# Sequence swaps in a minibinder against COMM domain-containing protein 1

The target was COMM domain-containing protein 1.

Target sequence: MAAELEGSKCLSGLLSGLAQDTFYGHPGITEELLRSQLYPEVSLEEFRPFLAKMKGILKSIASADMDFNQLEAFLTALTKKQGGITSEQAAVISKFWKSHKTKIRESLMNQSCWDRGLRSLSWRVDGKSQSRHSAQIHTPVAIMELEIGKSGQESEFLCLEFDEVKVNQVLKKLSEVEESISTLMQPA

Starting binder sequence: VLVLNGFEFPDPRGGGDPVTQEDVQRAMRRLATAPLSPRERRRAERYLIRLPFRFLAQQIAAARQ

Structure prediction before any mutation:
Amino acid sequence: MAAELEGSKCLSGLLSGLAQDTFYGHPGITEELLRSQLYPEVSLEEFRPFLAKMKGILKSIASADMDFNQLEAFLTALTKKQGGITSEQAAVISKFWKSHKTKIRESLMNQSCWDRGLRSLSWRVDGKSQSRHSAQIHTPVAIMELEIGKSGQESEFLCLEFDEVKVNQVLKKLSEVEESISTLMQPA
Amino acid sequence: VLVLNGFEFPDPRGGGDPVTQEDVQRAMRRLATAPLSPRERRRAERYLIRLPFRFLAQQIAAARQ
Repeated sequence: MAAELEGSKCLSGLLSGLAQDTFYGHPGITEELLRSQLYPEVSLEEFRPFLAKMKGILKSIASADMDFNQLEAFLTALTKKQGGITSEQAAVISKFWKSHKTKIRESLMNQSCWDRGLRSLSWRVDGKSQSRHSAQIHTPVAIMELEIGKSGQESEFLCLEFDEVKVNQVLKKLSEVEESISTLMQPA
Repeated sequence: VLVLNGFEFPDPRGGGDPVTQEDVQRAMRRLATAPLSPRERRRAERYLIRLPFRFLAQQIAAARQ
């Protein structure tokens, strides 16, 4: 029965529990724990999509680093969507975020667990022989290993090889990007 | 110097001085630990990514002497 899911009676408690699980990293906050404690008359089949929706909303707000004007616009849009939220729920979510934004941001900073792209670099420079049966040419190459962080799990490592030409090409491209091509400063 | 959310990120252009290994490592540590939103992180990454490539270019040039 969806009546409890459309109201806001337990929503503040649900959002607190979601924050414990999603942002603060507390173990043991399970889907069934939240259902049994907050919405015990709602079946798991009805509760699961509701929980996923609320978690998705909180993650969207956090990852976009919404200010209060952006937050109000986002929530208002959700109240107008089919399958979205009610205006009462939007008010609770808005109040919750205003109250908890600082703590959630601080916890995410401490965990460094979301949106961690490039974490580290390691490198070396080798001398690479061109040919074994002709005049030996010592050509330096750089081997670079990128560590790319994924949310909450082991890093990926990407290994790339650059000779001098490629390194300089990359540097040239990076300079062009930084000069902002959106302004058409350098027509081609 | 780029400042995001009160955190400073070193200038990858360095005023002409050679880039050191410590410069690169410090920049990467700062990027990994700074409490940045996704947009701020992408901006910091774009700002800093040339630093390791400048360092590599220097190392390759030195190896060619």

All structures and effects on binding are a prediction model's estimates, presumably sensible but never measured.

## Trial 1: p.Pro35Tyr, p.Leu36Met, p.Ile60Tyr

In the binder, loop residue Pro35 rested on target Met109, Leu36 had no stable partner, and Ile60 in helix 2 met target Pro140, Glu164 and Val167. The calculation was indifferent to the swaps, so the starting binder remained the parent sequence. Tyr60 hydrogen-bonded to the target backbone at Pro140, Ala142 and Phe162, while Tyr35 lost Met109; gains and losses may have cancelled.

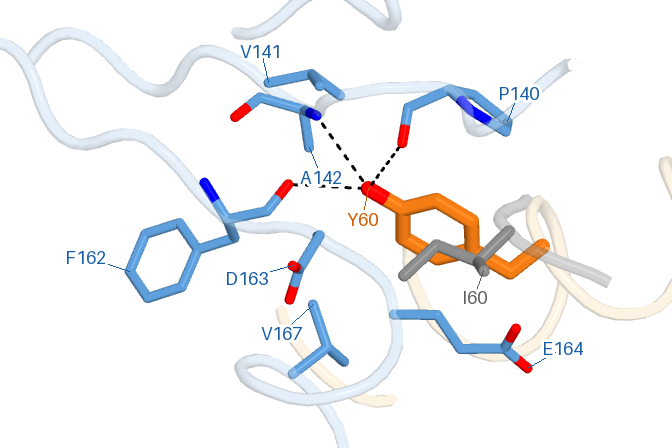
The p.Ile60Tyr swap, with the old binder overlaid on the new pose, shows the old side chain in gray, the new in orange, and target residues including Pro140, Ala142 and Phe162 in blue. These views use one predicted model apiece and draw its polar contacts as dashes; some don't hold up in repeat predictions, and the text doesn't count them.

## Trial 2: p.Arg13Glu, p.Met28Gln, p.Glu45Lys

Binder Met28 in helix 1 lay against target Leu118 and Leu121, Glu45 in helix 2 hydrogen-bonded to the Leu118 backbone, and loop residue Arg13 was unengaged. Neither favored nor disfavored, the variant was set aside. Positions 28 and 45 lost their contacts, but in a shifted pose binder Glu13 bonded to target Ser175 and binder Arg43 paired with target Glu178, possibly compensating.

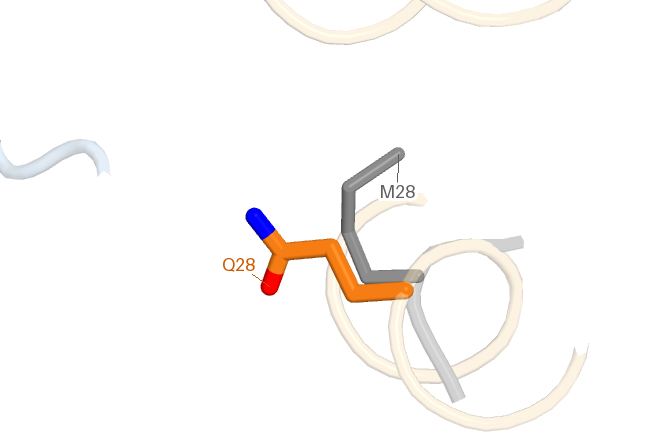
The p.Met28Gln swap is shown with the old binder overlaid on the new pose and no target residue near enough to draw.

## Trial 3: p.Ala32Gln, p.Leu56Ile, p.Ala61Arg

Ala32 in binder helix 1 grazed target Arg119; in helix 2, Leu56 contacted target Trp123, Ala142 and Met144, and Ala61 had no partner. The calculation favored this set, which became the parent sequence. Gln32 hydrogen-bonded to the backbone of target Leu118 and Arg119, Ile56 traded Met144 for Val167, and Arg61 stayed free. The longer reach of the glutamine amide plausibly helped, although it was not tested alone.

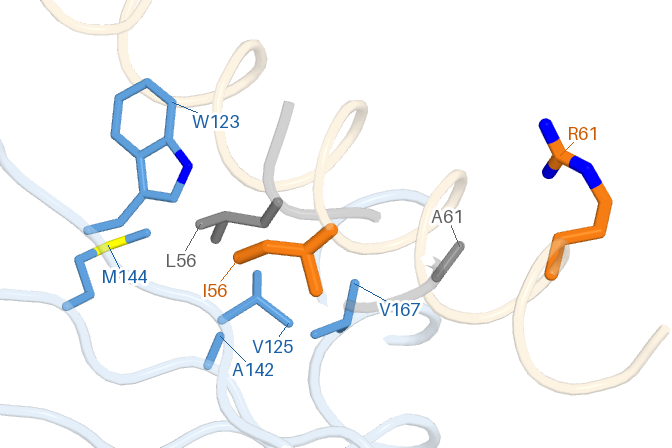
The p.Leu56Ile and p.Ala61Arg swaps appear with target Trp123, Ala142, Met144 and Val167.

## Trial 4: p.Pro38Thr, p.Glu40Gln, p.Pro52Arg

Of these helix 2 residues, only Pro52 consistently touched the target, at Leu121 and Trp123. The swaps were disfavored and dropped. No reliable pose emerged, perhaps because a long, charged arginine fitted poorly against that nonpolar patch.

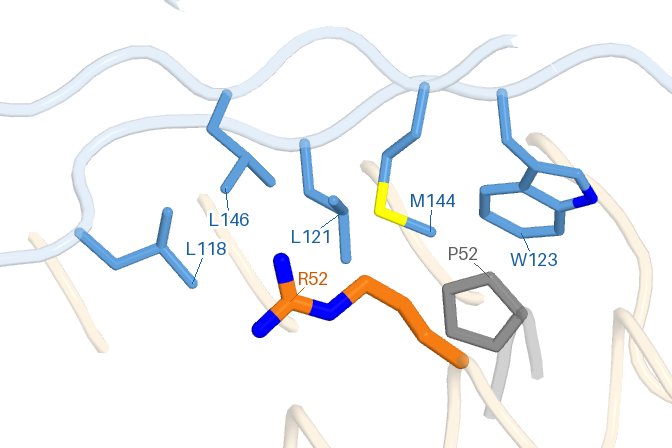
The p.Pro52Arg swap is overlaid on the earlier pose, near target Leu121 and Trp123.

## Trial 5: p.Phe53Ile, p.Ile56Leu

Binder Phe53 in helix 2 sat among target Met144, Phe162, Val167, Val170 and Leu171, while Ile56 met target Trp123, Ala142 and Val167. The calculation disfavored the pair, and the variant could not be placed with confidence. Since Leu56 had been accommodated in the starting binder, the β-branched Ile53 was the likelier cause.

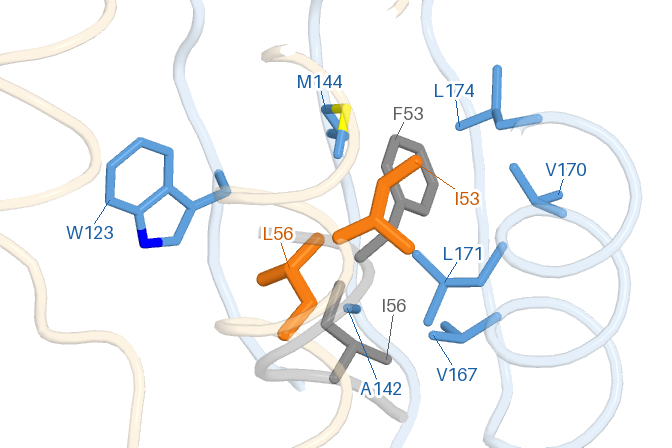
The p.Phe53Ile and p.Ile56Leu swaps appear with target Trp123, Met144, Val167 and Leu171.

## Trial 6: p.Arg13Ala, p.Glu40Leu, p.Phe53Leu

Binder Arg13 and Glu40 lacked lasting contacts, and Phe53 occupied its hydrophobic pocket. The result was about level with the parent sequence, which was retained. Leu53 kept the same partners, suggesting that the pocket did not require an aromatic ring; Leu40 only brushed target Asp65.

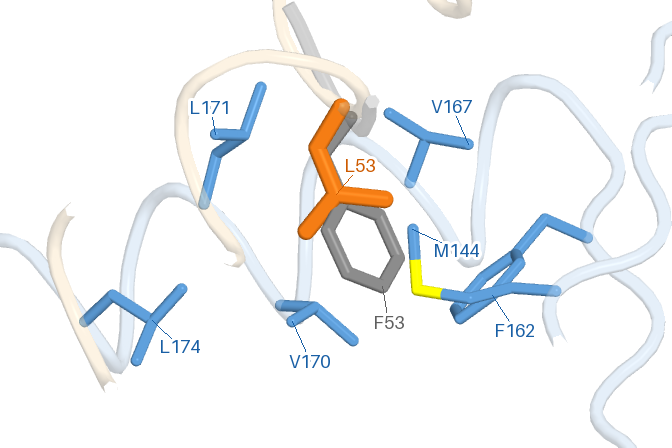
Target Met144, Phe162, Val167 and Leu171 are drawn around p.Phe53Leu.

## Trial 7: p.Arg13Asp, p.Ile60Leu

Binder Ile60 touched target Pro140 and Glu164, whereas Arg13 had no steady partner. This pair was favored by the calculation and carried forward. The pose shifted, and Leu60 additionally reached target Val141, Ala142, Asp163 and Val167, while Asp13 remained unengaged. Leucine branches farther from the backbone than isoleucine, which may have let it cover this surface better.

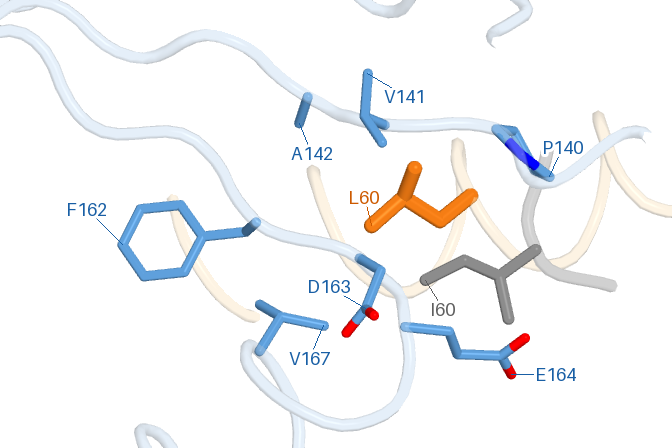
The p.Ile60Leu swap appears with target Pro140, Val141, Ala142 and Glu164.

## Trial 8: p.Asp13Arg, p.Gln32Lys, p.Leu60Ile

This trial reverted the binder's unengaged Asp13 and broadly packed Leu60, and replaced Gln32, which bonded to the backbone of target Arg119. The calculation disfavored it. Ile60 retreated to target Pro140 and Glu164, and Lys32 scarcely reached the like-charged Arg119. Either loss could have contributed.

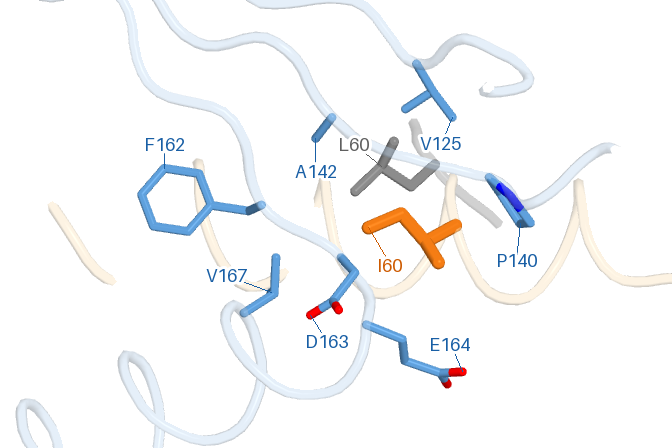
The p.Leu60Ile swap appears with target Pro140, Ala142, Glu164 and Val167.

## Trial 9: p.Arg42Asn, p.Ile56Tyr

In binder helix 2, Arg42 was free and Ile56 rested on target Trp123 and Met144. The variant was disfavored. Tyr56 instead met target Val125, Ala142 and Val167, and binder Arg50 and Phe53 lost some contacts with the target helix. The bulky ring may have forced the accompanying change of pose.

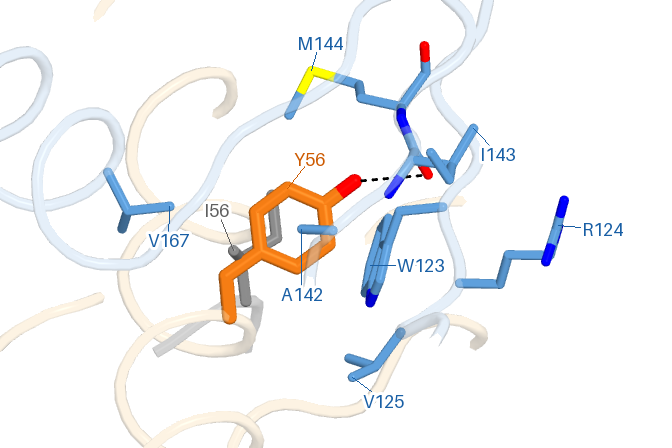
The p.Ile56Tyr swap, with the old binder overlaid on the new pose, appears with target Trp123, Val125 and Ala142.

## Trial 10: p.Gly6Leu, p.Arg50Ser

Arg50 in binder helix 2 lay along target Leu171 and Leu174 and hydrogen-bonded to Ser175; loop residue Gly6 had no partner. The calculation disfavored these swaps. In a shifted pose, Ser50 only skimmed the leucines and Leu6 found no contact. Serine was probably too short to replace arginine's nonpolar stem and polar tip.

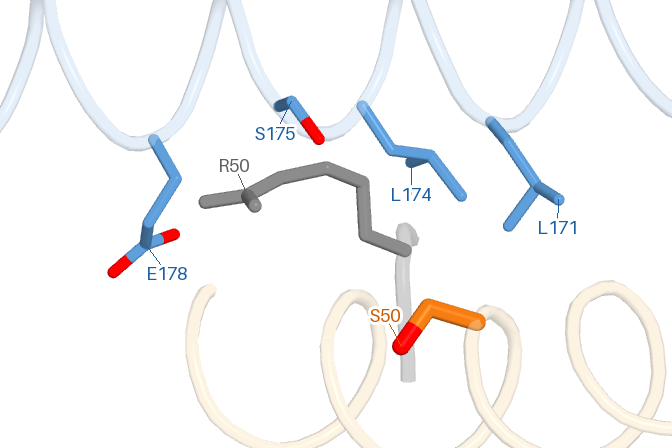
Target Leu171, Leu174 and Ser175 are drawn beside p.Arg50Ser.

## Trial 11: p.Arg30Glu, p.Phe53Ala

Arg30 in binder helix 1 was unengaged, while Phe53 contacted target Met144, Phe162, Val170, Leu171 and Leu174. The pair was disfavored by the calculation. Glu30 stayed free, the binder moved, and Ala53 retained only Leu171, presumably leaving the pocket underfilled.

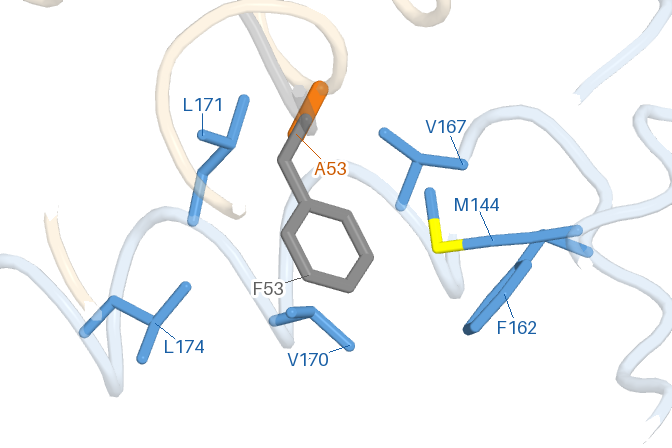
The p.Phe53Ala swap appears with target Met144, Phe162 and Leu171.

## Trial 12: p.Phe7Asn, p.Arg43Met, p.Ala57Thr

Phe7 in binder strand 2 touched target Ser63; in helix 2, Arg43 formed a salt bridge with target Glu178, and Ala57 grazed target Val167, Asn168 and Leu171. The calculation favored the parent sequence over this variant. The pose shifted, Asn7 and Met43 lost their partners, and Thr57 added nothing. Removing the charge pair was one plausible cost.

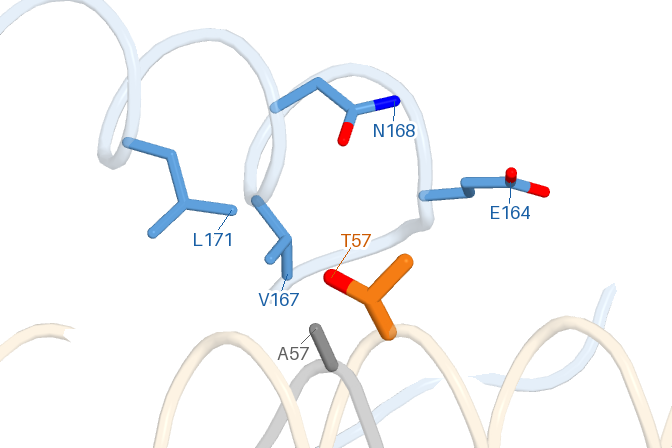
The p.Ala57Thr swap appears with target Val167, Asn168 and Leu171.

## Trial 13: p.Val1Gly, p.Phe55His

The binder's terminal Val1 made no lasting contact, and Phe55 in helix 2 leaned on target Trp123. Favored by the calculation, both swaps entered the parent sequence. Gly1 was free, His55 kept the tryptophan contact, and binder Gln59 gained a hydrogen bond to Trp123. A smaller, polar ring may have suited this site, though its effect was not isolated.

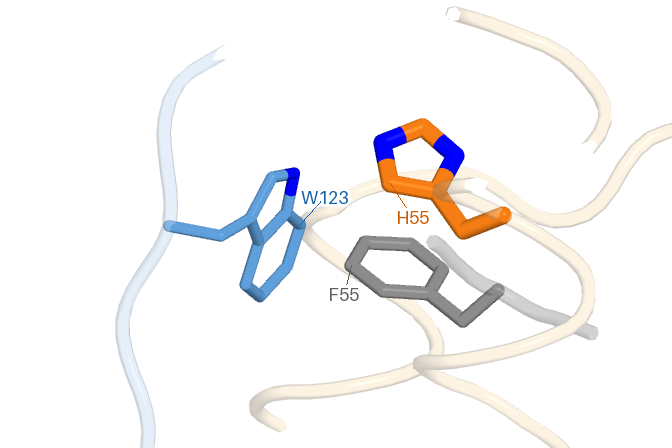
Target Trp123 is drawn beside p.Phe55His.

## Trial 14: p.Val3Thr, p.Gln21Glu, p.Ile49Leu

Val3 in binder strand 1 had no partner, Gln21 in helix 1 met target Trp123, and Ile49 in helix 2 met target Leu174. The calculation favored the set, and it was kept. Thr3 stayed free, Glu21 retained Trp123, and Leu49 contacted target Leu118 instead. Hydrophobic repacking may have helped, but the contacts gave no clear explanation.

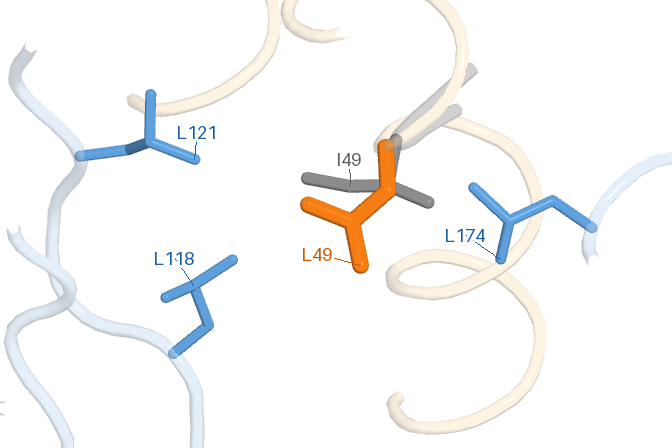
The p.Ile49Leu swap appears with target Leu118, Leu121 and Leu174.

## Trial 15: p.Arg50Phe, p.Ile56Tyr, p.Arg64Lys

Along binder helix 2, Arg50 touched target Leu171 and Leu174, Ile56 touched target Trp123, and Arg64 lay on target Pro140 while pairing with Glu164. The combination was strongly disfavored and yielded no dependable pose. Two added rings may have crowded the interface, consistent with the earlier Tyr56 variant.

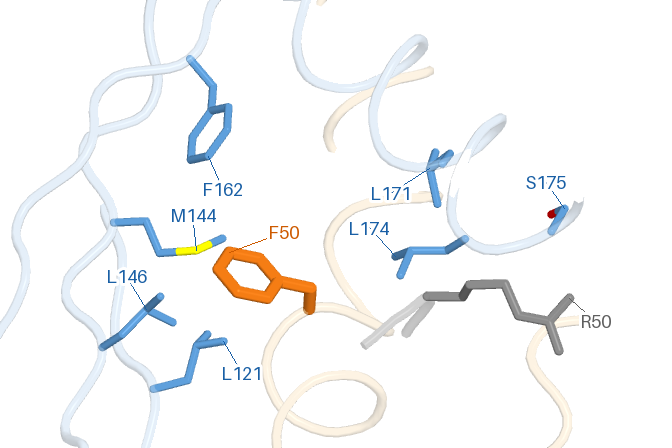
The p.Arg50Phe swap is overlaid on the earlier pose, near target Leu171, Leu174 and Ser175.

## Trial 16: p.Phe7Gln, p.Phe53Leu

Binder Phe7 now lacked a stable contact, and Phe53 met target Met144, Phe162, Val167, Val170 and Leu171. The calculation favored this variant, making it the parent sequence. Gln7 was free, Leu53 kept all but Val170, and binder Arg41 and Arg50 gained hydrogen bonds to target Ser112 and Ser175, respectively. Because the Leu53 variant in trial 6 had been neutral, the gain may have depended on Gln7 or other sequence differences.

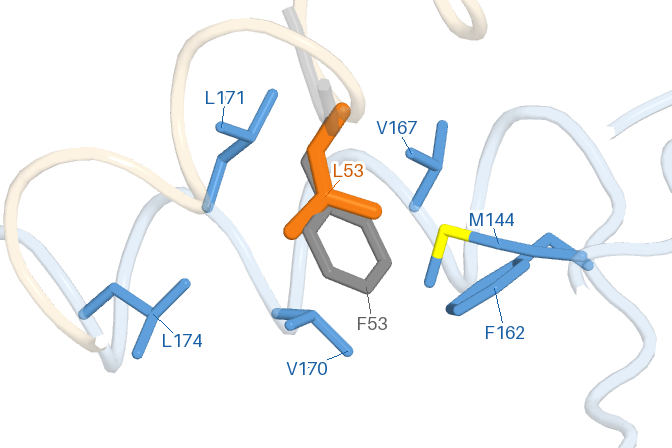
The p.Phe53Leu swap appears with target Met144, Phe162, Val167 and Leu171.

## Trial 17: p.Leu2Val, p.Gln25His

Leu2 in binder strand 1 brushed target Glu178, and Gln25 in helix 1 lightly touched target Leu121 and Trp123. The calculation strongly disfavored the pair. Neither new residue held a contact, and binder Met28 lost target Ser120, but these small changes did not explain so large a penalty.

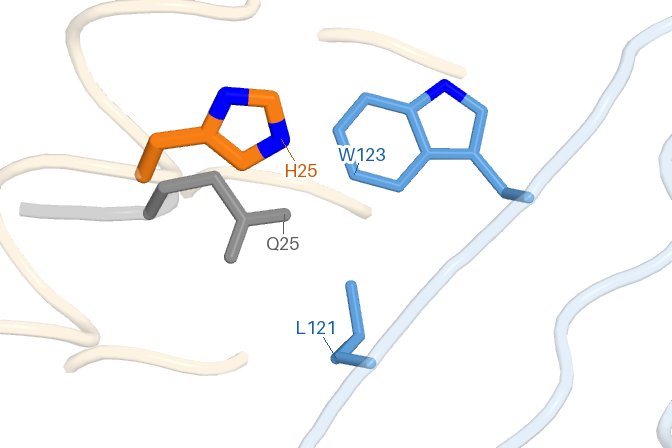
Target Leu121 and Trp123 are drawn beside p.Gln25His.

## Trial 18: p.Met28Asn, p.Arg30Ile, p.Tyr47Leu

Binder Met28 covered target Leu118, Ser120 and Leu121, Arg30 was free, and Tyr47 in helix 2 rested on target Glu178. These swaps were heavily disfavored. Asn28 bonded to the Leu121 backbone but lost the leucine packing, Ile30 and Leu47 had no partners, and binder Gln32 and Arg41 lost hydrogen bonds. The losses probably acted together, since giving up the Met28 contacts had been tolerated in trial 2.

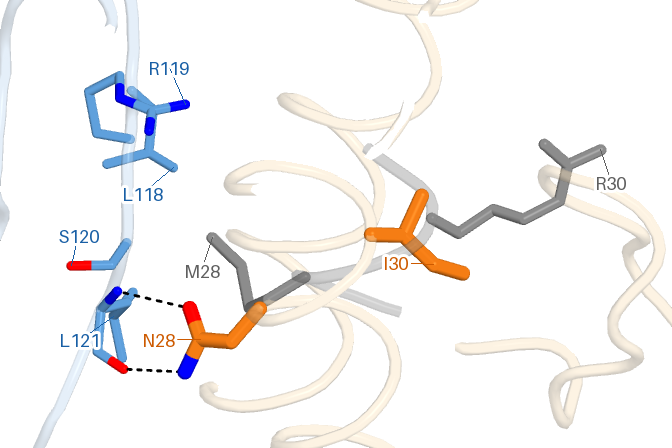
The p.Met28Asn and p.Arg30Ile swaps appear with target Leu118, Arg119, Ser120 and Leu121.

## The final design and the target's preferences

The trial 16 variant was the best overall, and the calculation strongly favored it over the starting binder. It carried the swaps from trials 3, 7, 13, 14 and 16.

Final binder sequence: GLTLNGQEFPDPDGGGDPVTEEDVQRAMRRLQTAPLSPRERRRAERYLLRLPLRHIAQQLRAARQ

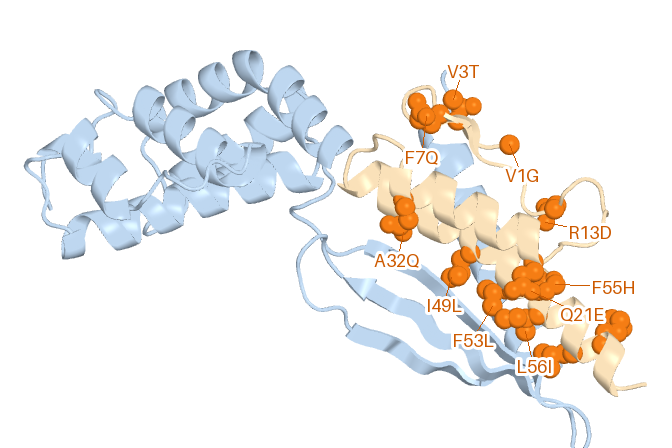
The final complex shows the target in pale blue, the binder in pale orange, and side chains that differ from the start as orange spheres.

The predictions favored an interface built on binder helix 2, with medium-sized aliphatic side chains at its core: leucine at 53 (where phenylalanine also served) against target Met144, Phe162 and Leu171, isoleucine at 56 against target Trp123, and leucine at 60 across target Pro140 to Ala142. Binder Met28, Leu49 and Pro52 covered neighboring target leucines, and His55 lay on Trp123.

Around this core, the favored designs used long polar side chains: binder Gln32 for the backbone of target Leu118 and Arg119, Arg50 for target Leu171, Leu174 and Ser175, Arg43 for target Glu178, and Arg61 and Arg64 for target Glu164.

The predictions argued against alanine or isoleucine at binder position 53, tyrosine at 56, arginine at 52, serine or phenylalanine at 50, and asparagine at 28, as well as the pairing of Val2 with His25. Every swap was tested alongside others, so these preferences remain inferences.